Fitting a nanobody to a helical patch on a LexA DNA-binding domain

The site on this target, a LexA repressor DNA-binding domain-containing protein from Phyllobacterium, poses a mixed chemical problem. Its helices set hydrophobic side chains beside acidic ones, next to a short loop with exposed backbone. A binder has to cover the greasy surface without stranding polar groups that would otherwise bond to water. All structures and outcomes here are computed rather than measured, with each swap judged by how well the predicted complex fits together.

Target sequence: MFENDEIEERAKRLIAASPALAREIVRQYDPKPKRLTERQQQALDLLKAYQDEQNGDPLTYKEAAEALGCSSTAAFYMLHRLQARGHVEIEPHQRRSIILKAA

Starting nanobody: QVQLQESGGGLVQAGGSLRLSCTVSGRISRFSTMGWFRQAAGKGREFVAAMDSFFGETYHTDSVKGRFTISKDSAKNTMYLQMNSLKPEDTAVYYCAHRKGAFDPDPPELYKNWGQGTQVTVSS

Predicted complex (target, then binder):
């Protein structure tokens, strides 16, 4: 049974030996943000502007729901759709958990 | 706290026009929405129109589209509802209201600040 450290070292050697494999690995682990619907883009733009006015710190769920003007449940679903498309990162176990990624 | 004052209501014949005004005291955040609602006798408050501050988008309920226009004058801190081609069914007390946020302009329960209302009566 291979240990995780042993697998990691083998992967490093494969990457060093194969530029094509290295490019493919980077493509898989650094995906470009996906296109948003018009409503999702509006939500993202609004949240970014709200964050900028609040000193740039990550938002809480409550702040995001307030800025959007919707229920906490609707804000939750919108934020997770934005995360699924690569525009938001939600840090577990943080009060200020909503990180809006640069365009 | 935002305080709202409506004016411009009155009696008008069917086919006529009125312009309602909502003067706002206090600061209006650009992350907010201003709306018009109406309440006919024996009915609940009904969404008429709204304008969000961030996108500048306007929203109108279907029964007033093409007849009513919401607008604002930022220098006077005033929102307007231009009502054209008025019908007896438009008879109601009209309220302006303010809420935080830019999405879902229709539900009255999301609006936390309300004016006192102005009566619009459209005779046949």
């Amino acid at each position: 049974m291979f240990e995780n450290d042993e697998i990691e070292e083998r992967a490093k050697r494969l990457i060093a030996a194969s530029p094509a494999l290295a490019r493919e690995i980077v493509r898989q682990y650094d995906p470009k943000p996906k296109r948003l619907t018009e409503r999702q883009q509006q939500a993202l733009d609004l949240l970014k502007a709200y964050q900028d006015e609040q000193n740039g710190d990550p938002l809480t769920y409550k702040e995001a729901a307030e800025a959007l003007g919707c229920s906490s449940t609707a804000a939750f679903y919108m934020l997770h759709r934005l995360q699924a498309r690569g525009h938001v990162e939600i840090e577990p176990h943080q009060r200020r958990s909503i990180i809006l990624k640069a365009a | 706290q935002v305080q709202l004052q409506e004016s411009g209501g009155g009696l008008v014949q069917a086919g006529g026009s009125l312009r309602l005004s909502c003067t706002v005291s206090g600061r209006i955040s650009r992350f907010s929405t201003m709306g018009w609602f109406r309440q006919a006798a024996g009915k609940g408050r009904e969404f008429v129109a709204a304008m969000d501050s961030f996108f500048g988008e306007t929203y109108h309920t279907d029964s007033v589209k093409g007849r009513f226009t919401i607008s604002k004058d930022s220098a006077k801190n005033t929102m307007y509802l231009q009502m054209n081609s008025l019908k007896p069914e438009d008879t109601a007390v009209y309220y302006c209201a303010h809420r935080k946020g830019a999405f879902d302009p229709d539900p009255p329960e999301l609006y936390k600040n309300w004016g006192q209302g102005t009566q619009v009566t459209v005779s046949s």

Residues are numbered sequentially along each chain, not by an antibody scheme. At the start, the binder's CDR1 and CDR2 lie against the target helix running through Q42, L46 and E53, while CDR3 reaches target E66, L68 and G69. Each variant is built on and compared with the reference, the best design so far.

1. Under F31L, predicted affinity for the target rises sharply. In CDR1, the phenylalanine lies against target L46, A49, Y50 and E53; leucine keeps L46 and Y50 and reaches A67 instead of the other two. A smaller, branched side chain may sit better in this hydrophobic patch. The surroundings shift too: target E53 trades its salt bridge with binder R30 for one with binder K100 and a hydrogen bond from binder S29, while binder R99 loses its hold on target G69. This variant becomes the reference.

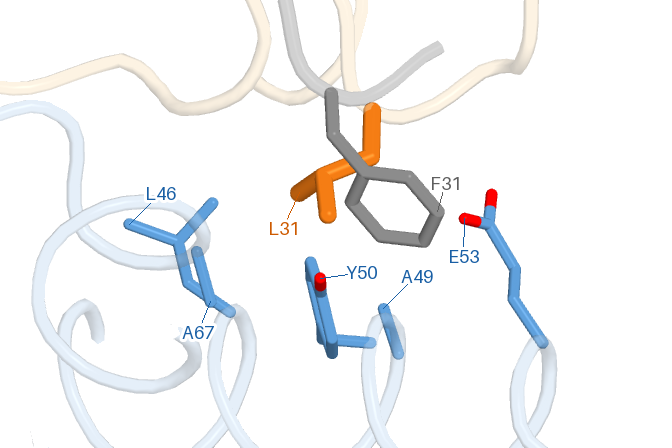
F31L beside target L46, A49, Y50, E53 and A67, with the old side chain in gray, the new one in orange and target residues in blue. Each close-up shows one of several predicted models, with close polar atoms joined by dashes; the discussion ignores those that don't recur across predictions.

2. F55Y, applied to this binder, yields a much looser predicted binder. The CDR2 ring still rests on target Q42 and L46, and the added hydroxyl even forms a hydrogen bond to the backbone of Q42. The contacts do not explain the loss, though the bond may fail to repay the cost of taking a hydroxyl out of water. F55 stays.

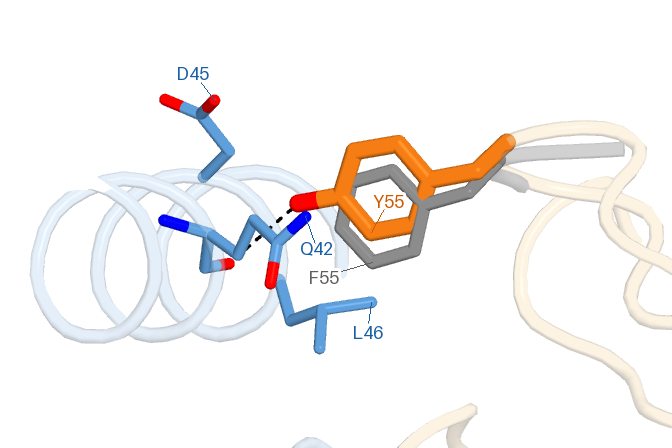
F55Y with target Q42, D45 and L46.

3. The F54Y variant's modelled grip on the target is looser than before. Either ring at this CDR2 position covers target D45, L46 and A49, so the contacts offer no clear cause. The hydroxyl finds no bonding partner on the target and may simply be a burden. F54 stays.

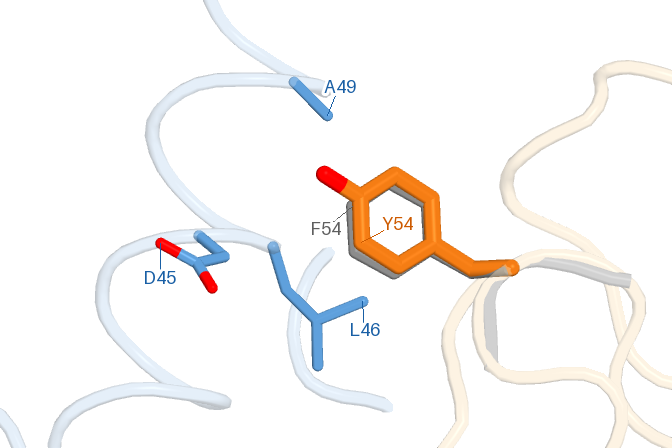
F54Y with target D45, L46 and A49.

4. Under K100S, computed affinity goes down. The CDR3 lysine lies along target Y50 and E66 and forms a salt bridge with E53, whereas serine touches only E66. A new backbone hydrogen bond between binder G101 and target E66 does not make up the difference. Serine is probably too short to engage the acidic side chains well, and the lysine is retained.

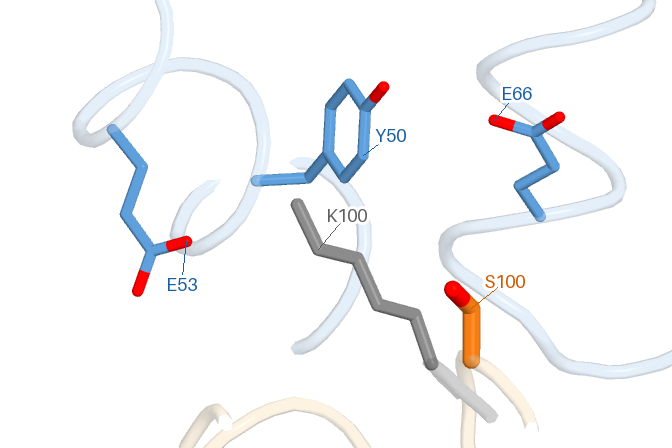
K100S with target Y50, E53 and E66.

5. R99K yields a binder predicted to be tighter. The CDR3 arginine only grazes target G69, but lysine donates a hydrogen bond to its backbone, perhaps because the compact amine is easier to place there. Binder K100 also moves its salt bridge from target E53 to E66, and binder G101 gains a backbone bond to E66 as binder D104 loses one to G69. The swap preserves charge, which suggests a gain in geometry, and it joins the reference.

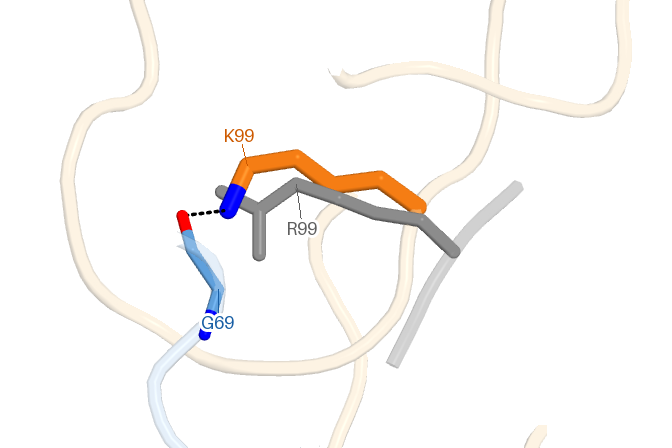
R99K with target G69.

6. The F55L variant's expected grip is looser than the reference's. Leucine keeps the contact with target Q42 but loses L46. Taken with the tyrosine result, this suggests that the position needs both the reach of a ring and a nonpolar tip. The swap is dropped.

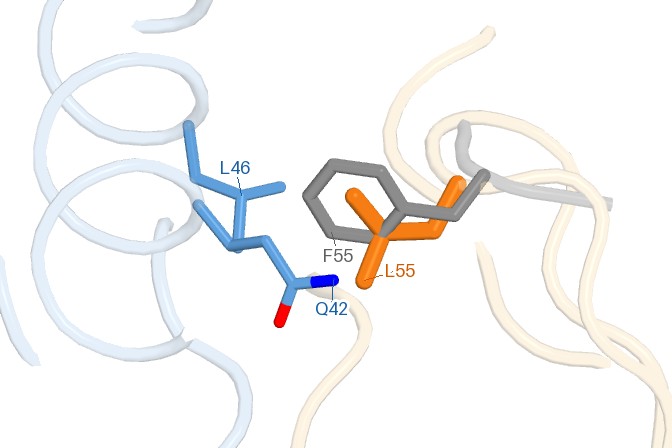
F55L with target Q42 and L46.

7. Under K99Y, predicted affinity falls steeply. The variant cannot be placed reliably on the target, so its contacts are unknown. The swap removes the amine that bonds to the backbone of target G69, and a rigid, uncharged ring may fit poorly where a flexible, basic chain lay. K99 stays.

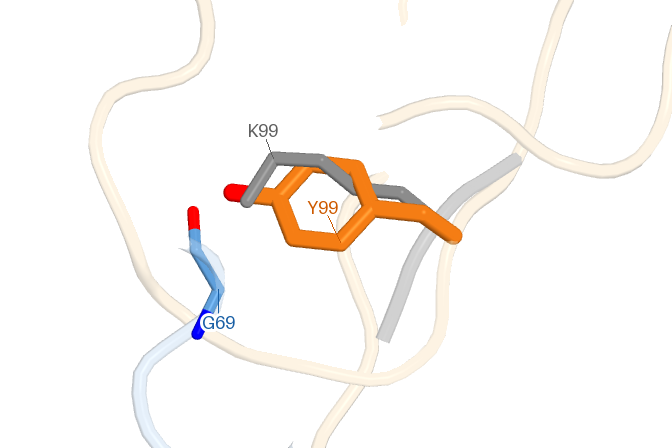
K99Y, laid onto the earlier design's pose, with target G69.

8. L31F/K100F yields a looser binder in the model. The restored F31 touches target L46, A49, Y50 and E53. F100 spreads over target Y50, E66 and A67, but cannot keep the lysine's salt bridge to E66, and binder G101 loses its backbone bond there. Earlier variants make both swaps suspect, but this one cannot divide the blame. Neither is kept.

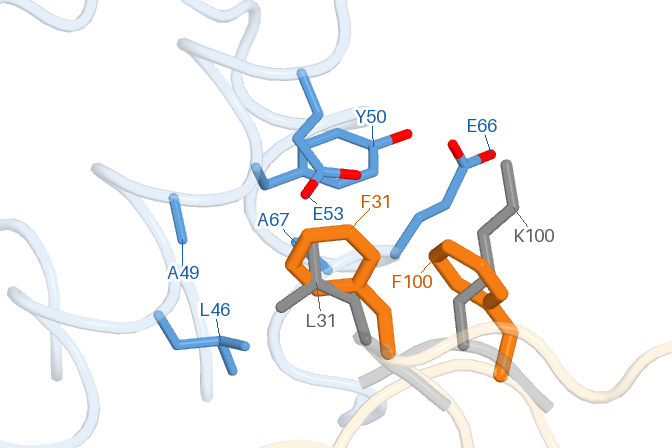
L31F/K100F with target L46, A49, Y50, E53, E66 and A67.

9. The K100R/P107S variant's predicted grip is tighter than before. Where lysine engages only target E66, arginine bridges both E53 and E66 and lies against Y50, as its broad, charged head allows. Binder position 107, also in CDR3, has no lasting target contact as proline or serine. Arginine is the more visible explanation, but serine could alter the loop's flexibility, and neither swap is tested alone. Both enter the reference.

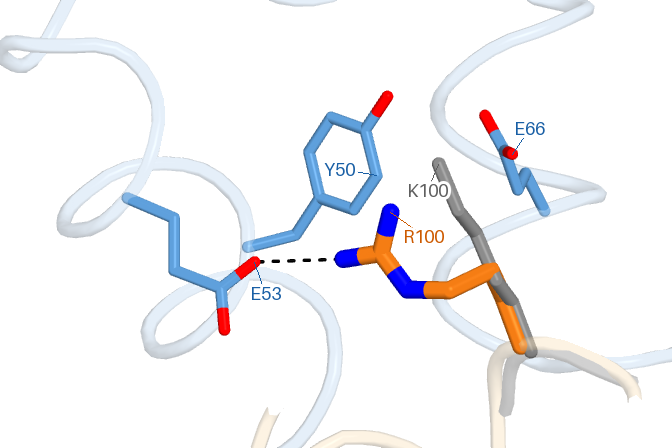
K100R with target Y50, E53 and E66.

10. Under L31W/L110Y, modelled affinity drops a long way. Tryptophan gives up leucine's contacts with target L46, Y50 and A67 and sits instead against A49 and E53, hydrogen bonding to the latter. In CDR3, Y110 keeps target C70 and adds S71, while binder R100 and G101 lose their bonds to target E66. Tryptophan may be too bulky for the patch, although the tyrosine could also contribute. Both leucines stay.

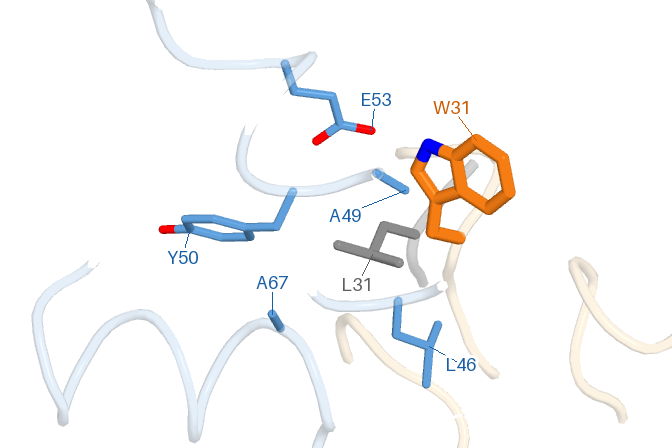
L31W with target L46, A49, Y50, E53 and A67.

11. F103N yields a far looser predicted binder, with no dependable bound arrangement. In the reference, this CDR3 ring nestles among target R39, Q42, A43, L46 and L68, while its backbone bonds to that of L68. A small, polar asparagine presumably cannot fill that space, which points to F103 as an anchor. The swap is discarded.

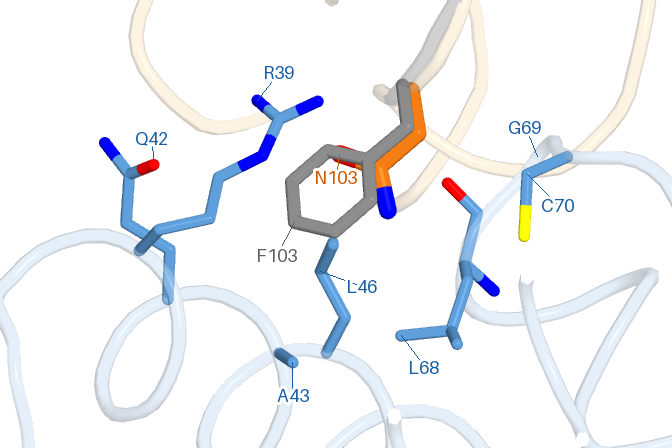
F103N, laid onto the earlier design's pose, with target R39, Q42, A43, L46, L68, G69 and C70.

12. The D104E variant's computed grip is essentially no tighter or looser than before. The CDR3 aspartate only brushes target R39, G69, C70 and S71. The longer glutamate rests against C70 and hydrogen bonds to the backbone of S71, while binder G101 loses its backbone bond to target E66. These changes may cancel, or may each count for little. The reference keeps D104.

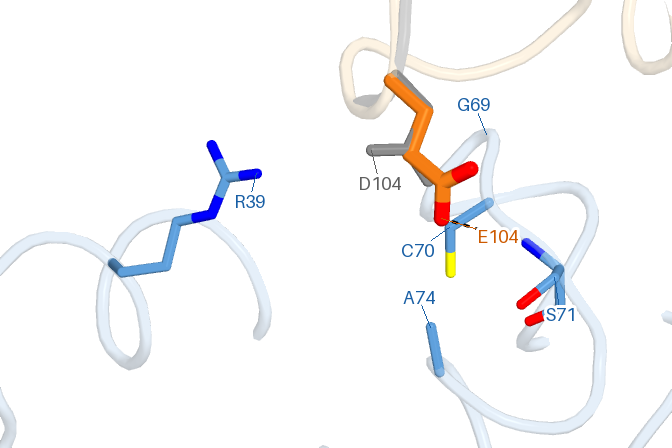
D104E with target R39, G69, C70, S71 and A74.

13. Under F103L, expected affinity goes down. Leucine preserves the contacts with target L46 and L68, including the backbone bond, but no longer reaches R39, Q42 or A43. The loss is milder than with asparagine, suggesting that hydrophobic character does part of the job and the ring's size does the rest. F103 stays.

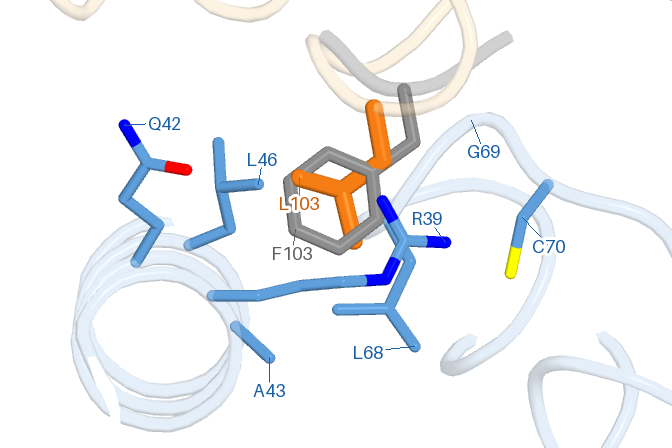
F103L with target R39, Q42, A43, L46, L68, G69 and C70.

14. D104Q yields a binder predicted to be about equivalent to the reference. Like glutamate, glutamine meets target C70 and bonds to the backbone of S71, this time with no loss elsewhere. Neither the added contacts nor the charge seems to matter much at this position, and D104 remains.

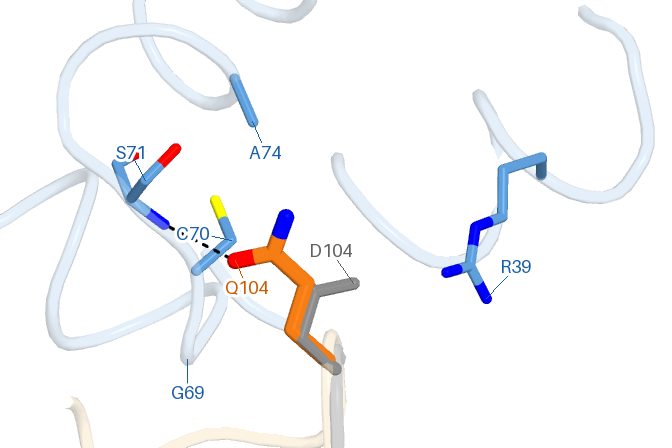
D104Q with target R39, G69, C70, S71 and A74.

15. The F55Y/A102P variant's modelled grip is looser than before. Y55 again bonds to the backbone of target Q42. In CDR3, proline keeps alanine's contact with target L46 but loses the backbone hydrogen bond to L68, consistent with its lack of an amide hydrogen. Binder R100 also loses its salt bridge to target E66. F55Y was already unfavorable alone on an earlier reference, so proline's own effect is unclear. Neither swap is kept.

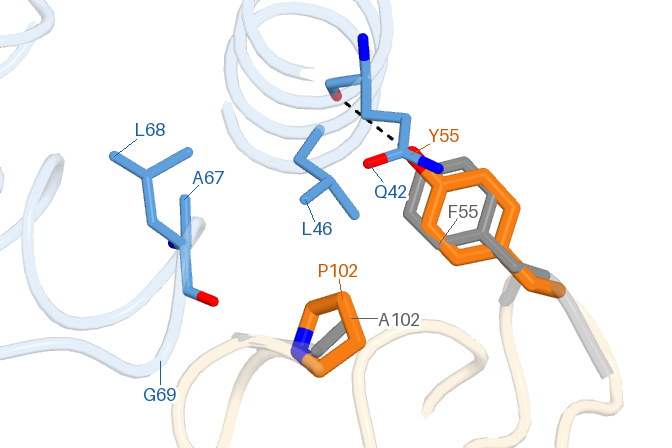
F55Y/A102P with target Q42, L46, A67, L68 and G69.

16. Under R100H, predicted affinity holds roughly steady. Histidine gives up arginine's salt bridges and its contact with target Y50, but touches and hydrogen bonds to E66. Meanwhile binder R30 regains its salt bridge with target E53, which may compensate. A salt bridge from position 100 therefore appears dispensable. With no clear gain, R100 stays.

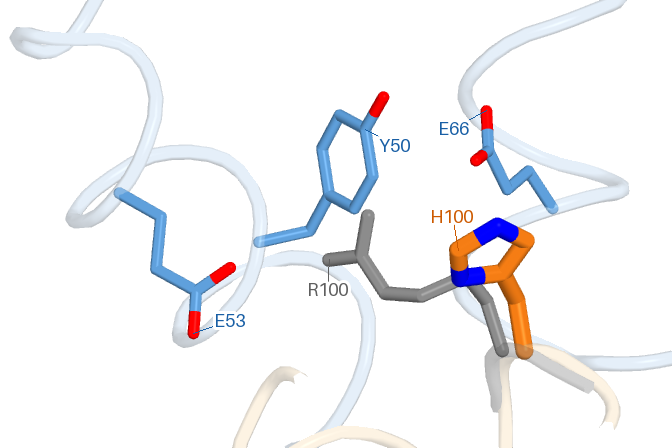
R100H with target Y50, E53 and E66.

The best design is variant 9, which carries F31L/R99K/K100R/P107S. Its interface is modelled with confidence, and it is predicted to bind far more tightly than the starting nanobody.

Final sequence: QVQLQESGGGLVQAGGSLRLSCTVSGRISRLSTMGWFRQAAGKGREFVAAMDSFFGETYHTDSVKGRFTISKDSAKNTMYLQMNSLKPEDTAVYYCAHKRGAFDPDSPELYKNWGQGTQVTVSS

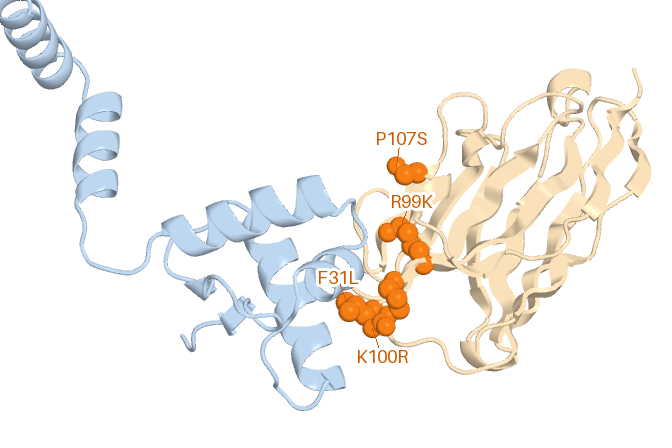
The final complex, with the target in pale blue, the binder in pale orange and the side chains that differ from the start as orange spheres.

For this target, the predictions favor a hydrophobic core gathered around target L46. On the binder, that means phenylalanines at 54, 55 and 103 and a compact leucine at 31. At the polar rim, they favor lysine at binder position 99, bonding to the backbone of target G69, and a side chain at 100 that can bond to the acidic residues E53 or E66, with arginine and histidine doing about equally well. Binder residues 101 to 103 add backbone bonds to target E66 and L68, while position 104 tolerates aspartate, glutamate or glutamine.

The predictions argue against hydroxyls on the rings at binder positions 54 and 55, smaller side chains at 55 and 103, tyrosine at 99 and serine at 100. Tryptophan at 31, phenylalanine at 100, proline at 102 and tyrosine at 110 appear only in losing pairs, so the case against each is less certain.